Engineer: How does a binder cover a surface where exposed leucines, which suit oily partners, lie among arginines, which need water or polar partners? That is the problem at this site on a plasmid stabilization protein from the DPANN group.

The target sequence is: MYEIFLQPPAEHFIKNLIKEKQKKILDKIEELSENPQKGHELLGRLKGLRSLRIDTYRVIYKIKSAKLIVYVLSVGNRGNVYSKNIQNP

The starting design, an 89-residue minibinder, is: QEALRRFVESLGDAASAVYLSVAVQVAEEGPEESDEEFARRFRRILERRARRGDRDAEALLRFLRRALRRLRGISLATLIFETVELLTQ

Predicted structure:
């Protein structure tokens, strides 16, 4: 089991979502405690980071395997042409 | 890098979250792109989000312009990746 720490940018993003989206994202983040490899590994200059997709959101995190810690660095919306999400901009 | 660290410390949590999410979006959409192509797509996504009213994207564009002016000789690509490193320590 990995411990999960939300960094301030991730906390800030999540707290400004409606409760329904907060719960959905937090539930998915909690799954990383048992399966930290669930997110897509990034390559190249972002090597070492992972991205977990939740609807239009992405959870950006890194794994500290020696410490059994997942650091959730940021959460963001994809910001694509589909900006019609009435629940959050 | 000490000067860049001070610029990055001036970013708020909201802007930092957008910065990381856009960097990840570019990485996921364009593997094997040159650093210059990465930088062009990074800026283009921020510009698109700013036109749609994303005030954090607007703040990031101002941040990039200010940093490029003050950190003489730094390329946009180098600025982007060095900032990601500082945000993900």
């Amino acid at each position: 089991m990995y411990e999960i720490f939300l960094q301030p940018p991730a906390e800030h993003f999540i707290k400004n979502l409606i409760k329904e989206k907060q719960k959905k994202i937090l539930d998915k983040i909690e799954e990383l405690s048992e399966n930290p490899q669930k997110g897509h590994e990034l390559l190249g200059r972002l090597k070492g980071l992972r991205s977990l997709r939740i609807d239009t959101y992405r959870v950006i995190y890194k794994i500290k395997s020696a410490k059994l810690i997942v650091y959730v660095l940021s959460v963001g919306n994809r910001g694509n042409v589909y900006s019609k999400n009435i629940q959050n901009p | 890098q000490e000067a860049l660290r001070r610029f990055v410390e001036s970013l708020g949590d909201a802007a930092s979250a957008v910065y990381l999410s856009v960097a990840v979006q570019v990485a996921e959409e364009g593997p094997e792109e040159s650093d210059e192509e990465f930088a062009r797509r990074f800026r283009r996504i921020l510009e698109r989000r700013a036109r749609r009213g994303d005030r954090d994207a607007e703040a990031l564009l101002r941040f990039l312009r200010r940093a490029l002016r003050r950190l003489r000789g730094i390329s946009l690509a180098t600025l982007i990746f060095e900032t990601v490193e500082l945000l993900t320590q």

Analyst: Every structure and outcome here comes from computation, with nothing measured. Each trial alters the best design so far, the parent, and is compared with it.

Engineer: How does glutamate 47 to arginine stack up against the parent?

Analyst: Ahead of it in predicted binding, so the replacement is kept. Neither side chain at this helix 3 position touches the target consistently, and the contacts don't explain the gain.

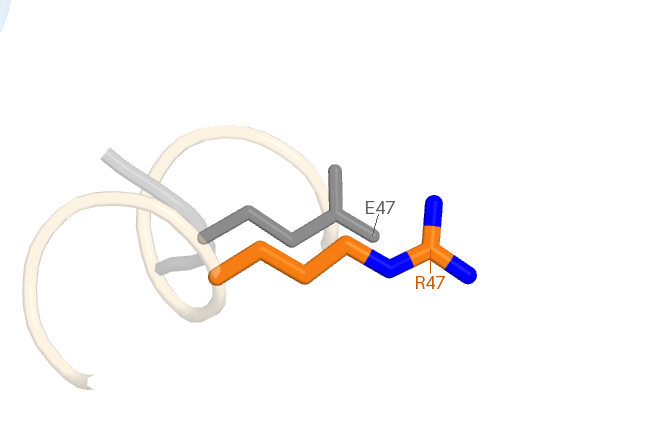
Glutamate 47 to arginine, with the old side chain gray and the new one orange; target residues, blue in close-ups, are too distant to appear. Each close-up shows one of several predicted models, with close polar atoms joined by dashes; some don't hold up in repeat predictions, and the text doesn't count them.

Engineer: Does alanine 17 to leucine, with arginine 48 to asparagine, strengthen or weaken binding?

Analyst: The pair is predicted to weaken it greatly. In helix 2, Ala17 rests on target Pro9 and makes a backbone hydrogen bond to target Ser74. Leucine reaches target Phe13 too, but that bond goes, and binder Asp13 and Ser16 lose their packing. Crowding is plausible, though the helix 3 replacement at 48, with no lasting contact either way, may contribute.

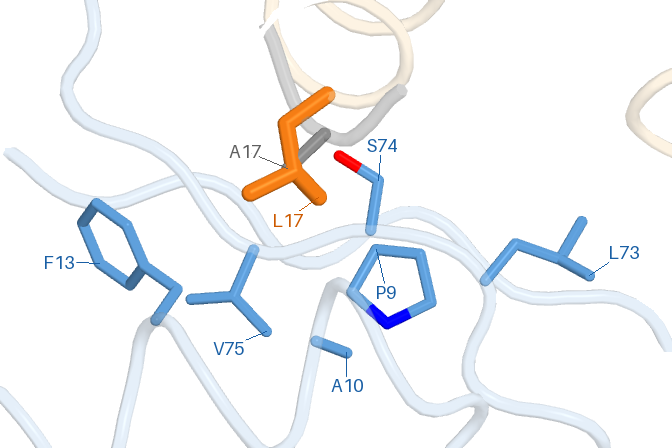
Alanine 17 to leucine, near target Pro9, Phe13 and Ser74.

Engineer: Does glutamine 25 to glutamate make a better or a worse binder?

Analyst: A much worse one, as modelled. In this parent, Gln25 in helix 2 lies against target Arg78. Glutamate only grazes target Gly79 and Asn80, and binder Ala27 leaves target Leu46. The added charge finds no salt bridge that might repay the lost packing.

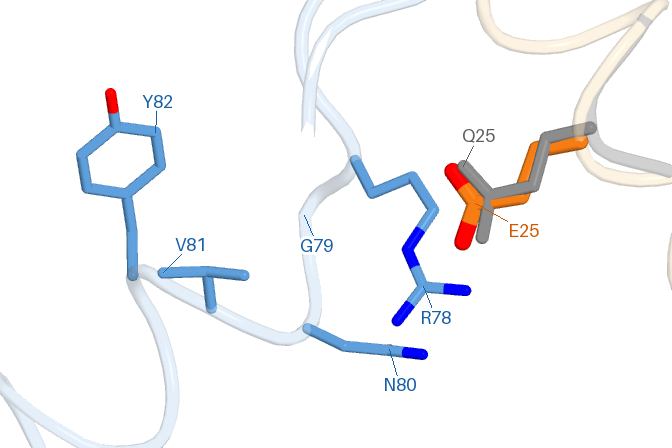
Glutamine 25 to glutamate, near target Arg78, Gly79 and Asn80.

Engineer: Which way does affinity move with phenylalanine 81 to valine?

Analyst: Downward, in the prediction. Both side chains meet target Arg45 from helix 5. With valine, binder Val84 loses target Leu46 and binder Ala17 its hydrogen bond, while binder Ala23 and Val24 gain that leucine and binder Glu32 pairs with target Arg45. The smaller residue may let the binder settle less favourably.

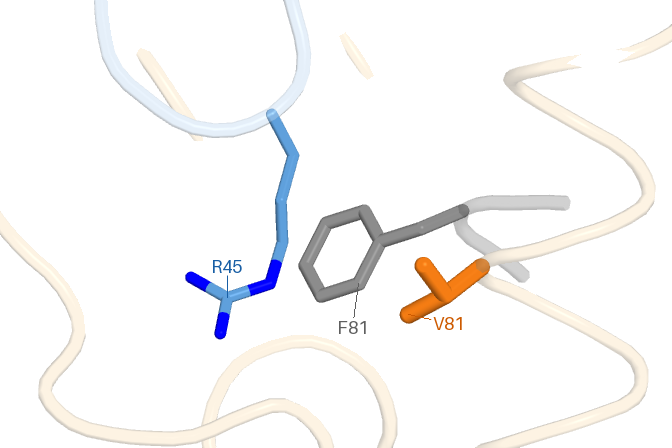
Phenylalanine 81 to valine, beside target Arg45.

Engineer: Characterise the effect of serine 21 to asparagine.

Analyst: Favourable: predicted binding improves, and Asn21 joins the parent. Serine, in helix 2, only skims target Ile60, Gly76 and Asn77. Asparagine sits against that glycine, and binder Val24 gains contact with target Arg58. A somewhat longer polar side chain seems to fill the space a glycine leaves open.

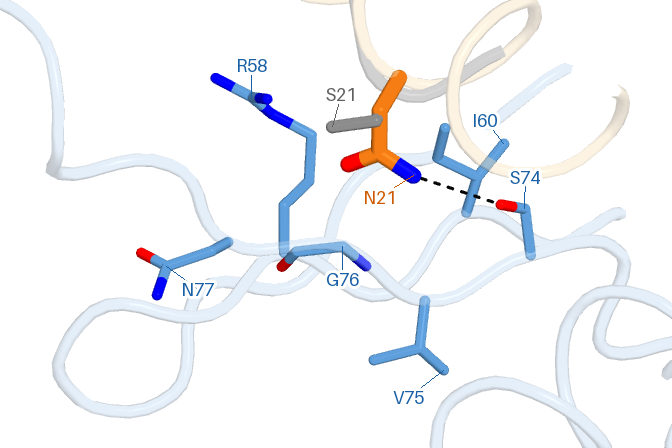
Serine 21 to asparagine, near target Arg58, Ile60, Gly76 and Asn77.

Engineer: Tell me whether aspartate 35 to tyrosine affects binding.

Analyst: It seems to: computed binding weakens sharply. Asp35 in helix 3 forms a salt bridge with target Arg45. Tyrosine still touches the arginine but cannot balance its charge, which probably accounts for the drop. Binder Ala14 also loses target His12.

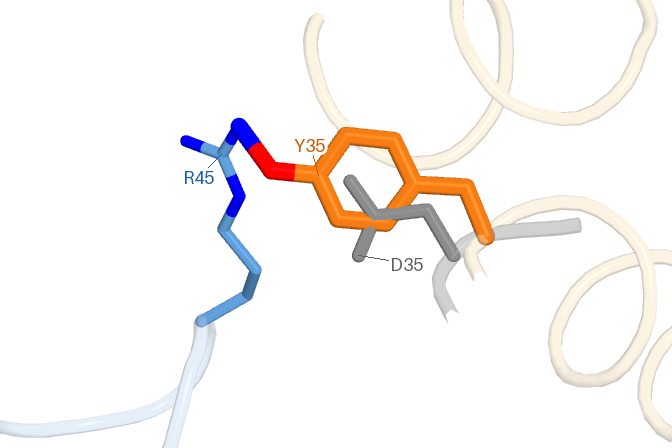
Aspartate 35 to tyrosine, beside target Arg45.

Engineer: How does leucine 20 to phenylalanine compare with the parent?

Analyst: Far behind it in predicted binding. Both residues lie against target Leu73 and Ser74 from helix 2, so the contacts don't explain the loss. Perhaps a rigid ring fits poorly where a branched chain sits comfortably.

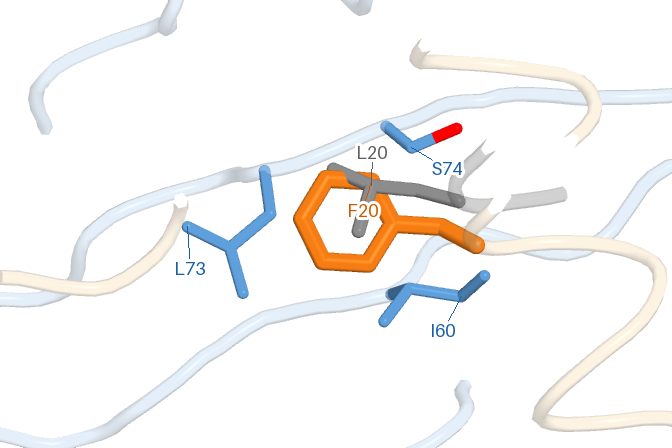
Leucine 20 to phenylalanine, near target Ile60, Leu73 and Ser74.

Engineer: Is glutamate 28 to alanine predicted to strengthen or weaken binding?

Analyst: Predicted to weaken it severely. From helix 2, Glu28 hydrogen-bonds to target Ser51 and forms salt bridges with target Arg53 and Arg58. Alanine merely brushes the latter arginine. Removing one carboxylate removes all three polar interactions, the likely cause.

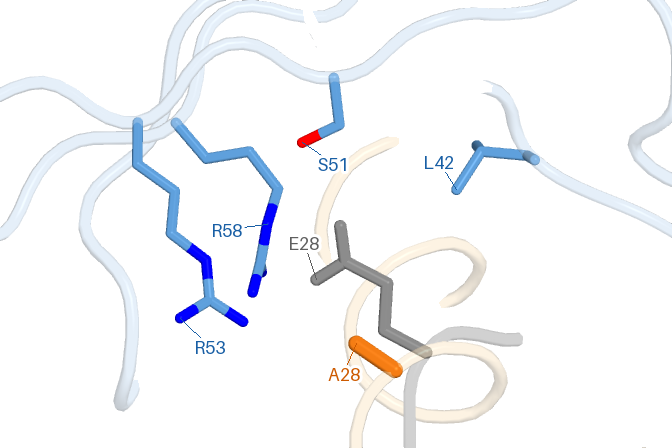
Glutamate 28 to alanine, near target Ser51, Arg53 and Arg58.

Engineer: Is the binder better or worse with asparagine 21 to arginine and phenylalanine 81 to tyrosine?

Analyst: Far worse, by prediction. Position 21 still meets target Gly76, and 81 still meets target Arg45. Elsewhere, binder Ala14 loses target His12, and binder Ser16 and Ala17 lose target Pro9, although binder Asp13 and Glu28 gain packing. Helix 2 may shift, but neither replacement can be blamed alone.

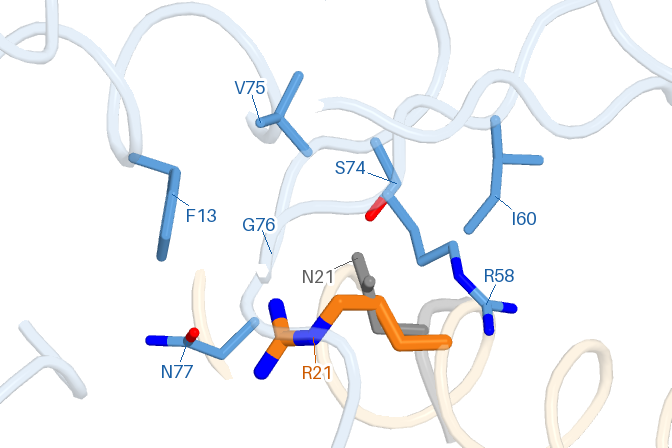
Asparagine 21 to arginine, near target Arg58, Gly76 and Asn77.

Engineer: Where does affinity go with glutamate 28 to proline plus phenylalanine 81 to valine?

Analyst: Steeply downward, as computed. The modelled placement is too uncertain to describe new contacts. Proline cannot reproduce Glu28's bonds to target Ser51, Arg53 and Arg58, and may distort helix 2. Valine at 81 is also unfavourable alone in an earlier parent, so both could contribute.

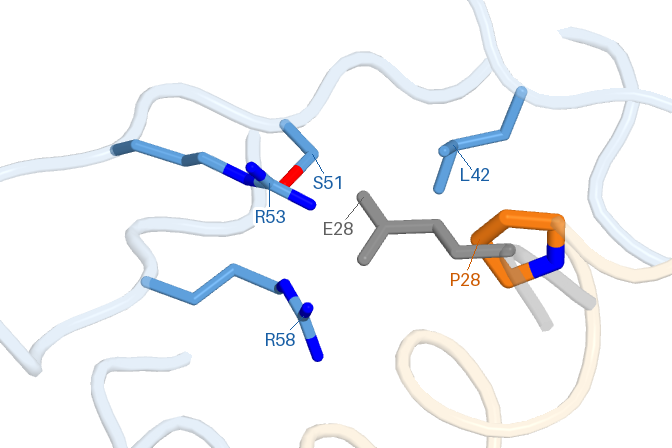
Glutamate 28 to proline, with target Ser51, Arg53 and Arg58.

Engineer: What is the effect of aspartate 13 to methionine?

Analyst: Unfavourable: predicted binding suffers. Asp13 in helix 2 rests against target Pro8 and His12. Methionine adds target Pro9, but binder Ala14 loses the histidine, and binder Ala17 loses its packing and hydrogen bond. The longer chain may gain contact at its neighbours' expense.

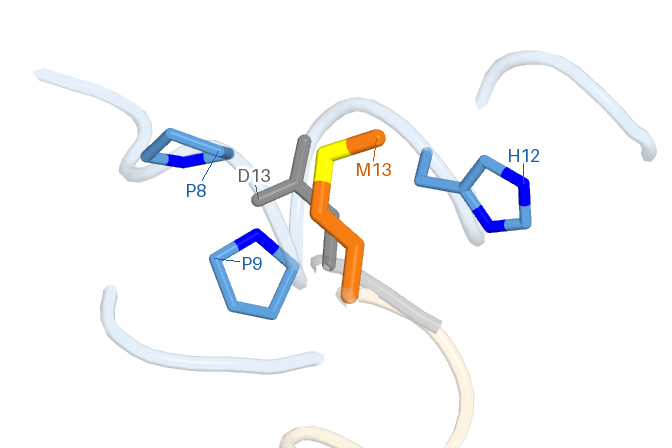
Aspartate 13 to methionine, near target Pro8, Pro9 and His12.

Engineer: Do alanine 17 to glycine and threonine 78 to glutamate together affect binding?

Analyst: They seem to: predicted binding improves, and both are carried forward. Gly17 only grazes target Pro9 and Ser74, without alanine's hydrogen bond, and binder position 78 in helix 5 has no stable contact before or after. Binder Phe81 gains target Leu46, while binder Ser16 and Ala27 lose packing. A small reseating, or attraction between glutamate and this basic target, could help; the trial doesn't separate the replacements.

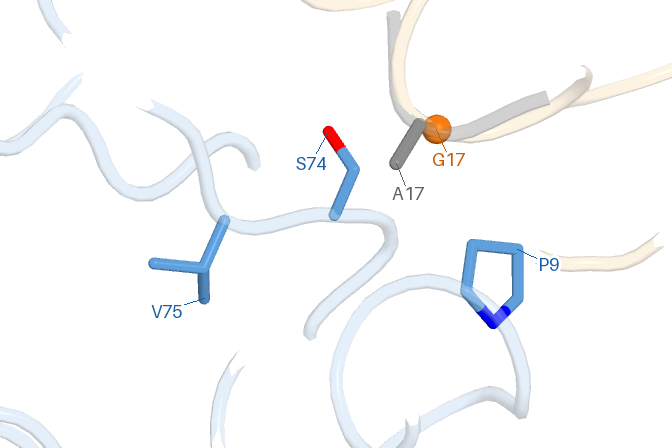
Alanine 17 to glycine, near target Pro9, Ser74 and Val75.

Engineer: How does alanine 14 to glycine with glutamine 25 to glutamate stack up against this parent?

Analyst: Roughly level in predicted binding, so the parent stays. Position 14 in helix 2 skims target His12 either way. Gln25 now only brushes target Arg58 and Gly79, whereas glutamate forms a salt bridge to the first and a hydrogen bond to the second's backbone. Binder Arg48 and Arg49 also reach target Asn80 and Asn77, respectively, with no net benefit.

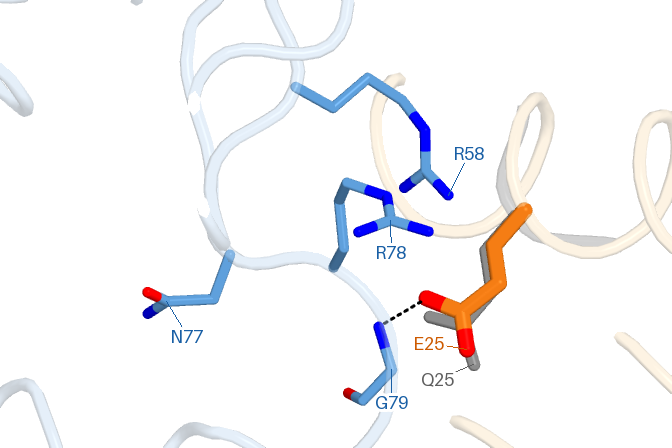
Glutamine 25 to glutamate, near target Arg58, Asn77 and Gly79.

Engineer: Does glutamine 25 to glutamate with threonine 88 to serine strengthen or weaken binding?

Analyst: Neither; predicted binding stays about the same. Glu25 again bonds to target Arg58 and Gly79. In helix 5, Ser88 keeps the backbone hydrogen bond to target Lys62 but gives up threonine's packing against target Leu49 and Leu73. Binder Glu28 loses a hydrogen bond to target His40. These changes might cancel, or each might matter little.

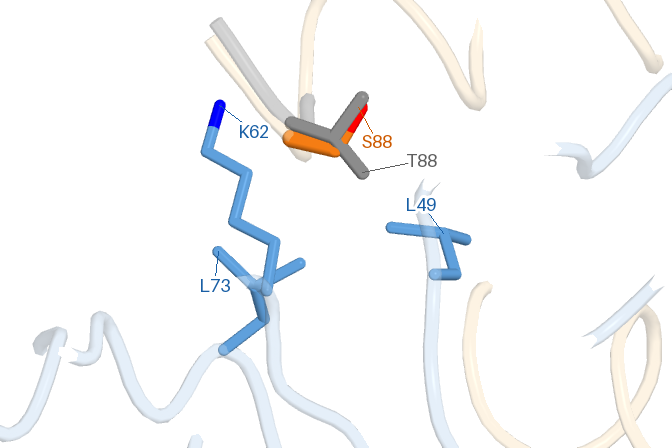
Threonine 88 to serine, near target Leu49, Lys62 and Leu73.

Engineer: Do serine 16 to lysine and glutamine 25 to glutamate give a better or a worse binder?

Analyst: Neither; the prediction is comparable. In helix 2, lysine leans on target Pro9, which serine hardly reaches. Glu25 here only skims target Gly79, and binder Phe81 loses target Leu46. The salt bridge from position 25 thus looks undependable.

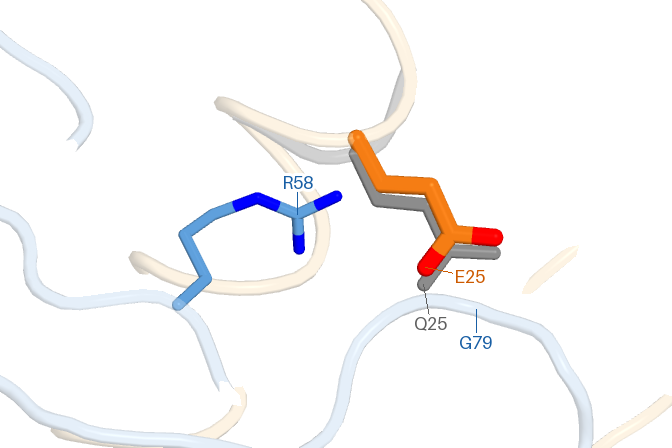
Glutamine 25 to glutamate, beside target Arg58 and Gly79.

Engineer: Which way does affinity move with glutamine 25 to glutamate alone in this parent?

Analyst: Nowhere much; predicted affinity stays put. Glutamate turns faint contacts into a salt bridge with target Arg58 and a hydrogen bond to target Gly79's backbone, perhaps just repaying the cost of shedding water. Its large penalty in the earlier parent may reflect glutamine's packing against target Arg78, which this parent doesn't have to lose.

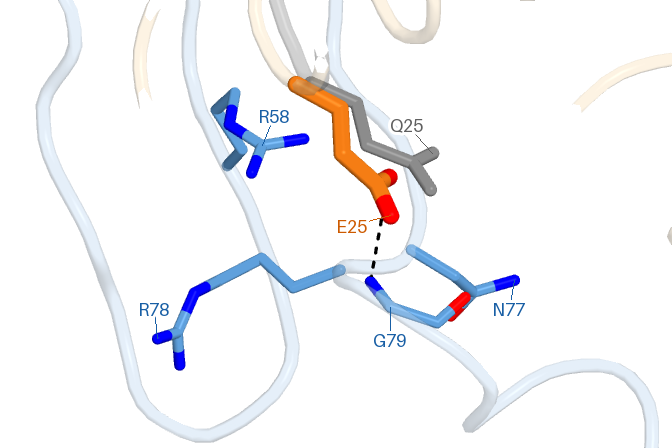
Glutamine 25 to glutamate, near target Arg58, Arg78 and Gly79.

Engineer: Characterise serine 16 to leucine combined with alanine 27 to serine.

Analyst: Unfavourable: modelled binding suffers. Both helix 2 positions remain in marginal contact, 16 with target Pro9 and 27 with target Leu46 and now Leu42. Binder Phe81 loses its hold on target Leu46. A hydroxyl beside these leucines may be costly, but its effect isn't isolated.

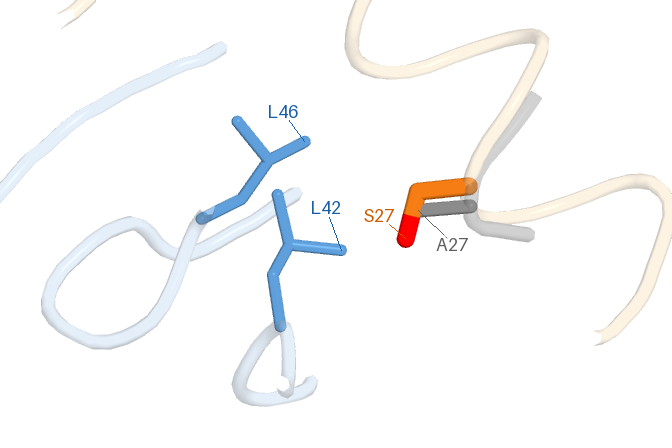
Alanine 27 to serine, near target Leu42 and Leu46.

Engineer: Tell me whether threonine 88 to serine alone affects binding.

Analyst: It doesn't appear to in the prediction, and the parent stays. Packing against target Leu49 and Leu73 goes, while the backbone hydrogen bond to target Lys62 remains. Threonine's methyl group apparently contributes little.

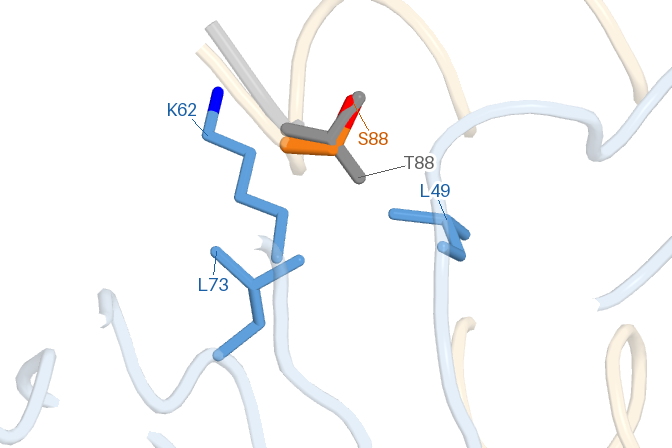
Threonine 88 to serine, beside target Leu49, Lys62 and Leu73.

Engineer: Which design comes out best overall?

Analyst: The one combining glutamate 47 to arginine, serine 21 to asparagine, alanine 17 to glycine and threonine 78 to glutamate. It is predicted to bind far better than the start, with a confidently modelled interface.

Its sequence is: QEALRRFVESLGDAASGVYLNVAVQVAEEGPEESDEEFARRFRRILRRRARRGDRDAEALLRFLRRALRRLRGISLAELIFETVELLTQ

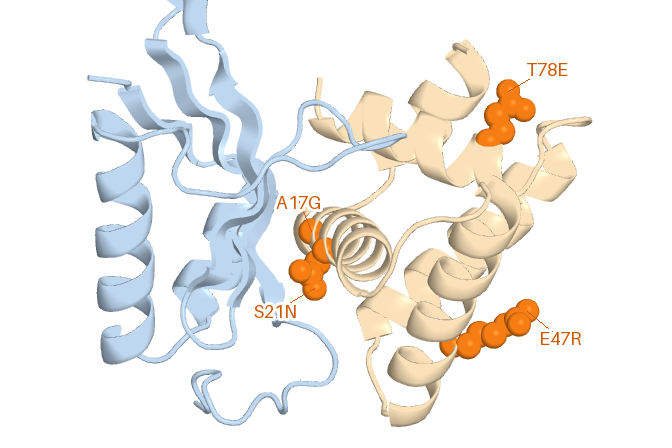
The whole final complex, with the target pale blue, the binder pale orange and side chains that differ from the start as orange spheres.

Engineer: What does this target want from a binder?

Analyst: The predictions favour acidic side chains facing its arginines: binder Glu28 at target Arg53 and Arg58, with hydrogen bonds to target His40 and Ser51, and binder Asp35 at target Arg45. Placement matters, since another acid at 25 is neutral at best.

For the oily surface, they favour binder leucine at 20 against target Leu73 and phenylalanine at 81 against target Arg45 and Leu46. Binder Val24 and Val84 add packing, though neither is varied. Asparagine suits 21, covering target Gly76 and, in the final design, hydrogen-bonding to target Arg58 and the backbone of Asn77. Threonine or serine serves at 88.

Near target Pro8, Pro9 and His12, they favour binder aspartate at 13 and, on evidence from paired replacements only, a small residue at 17. They argue against extra bulk at those two positions, phenylalanine at 20, valine at 81, and giving up the charge at 28 or 35.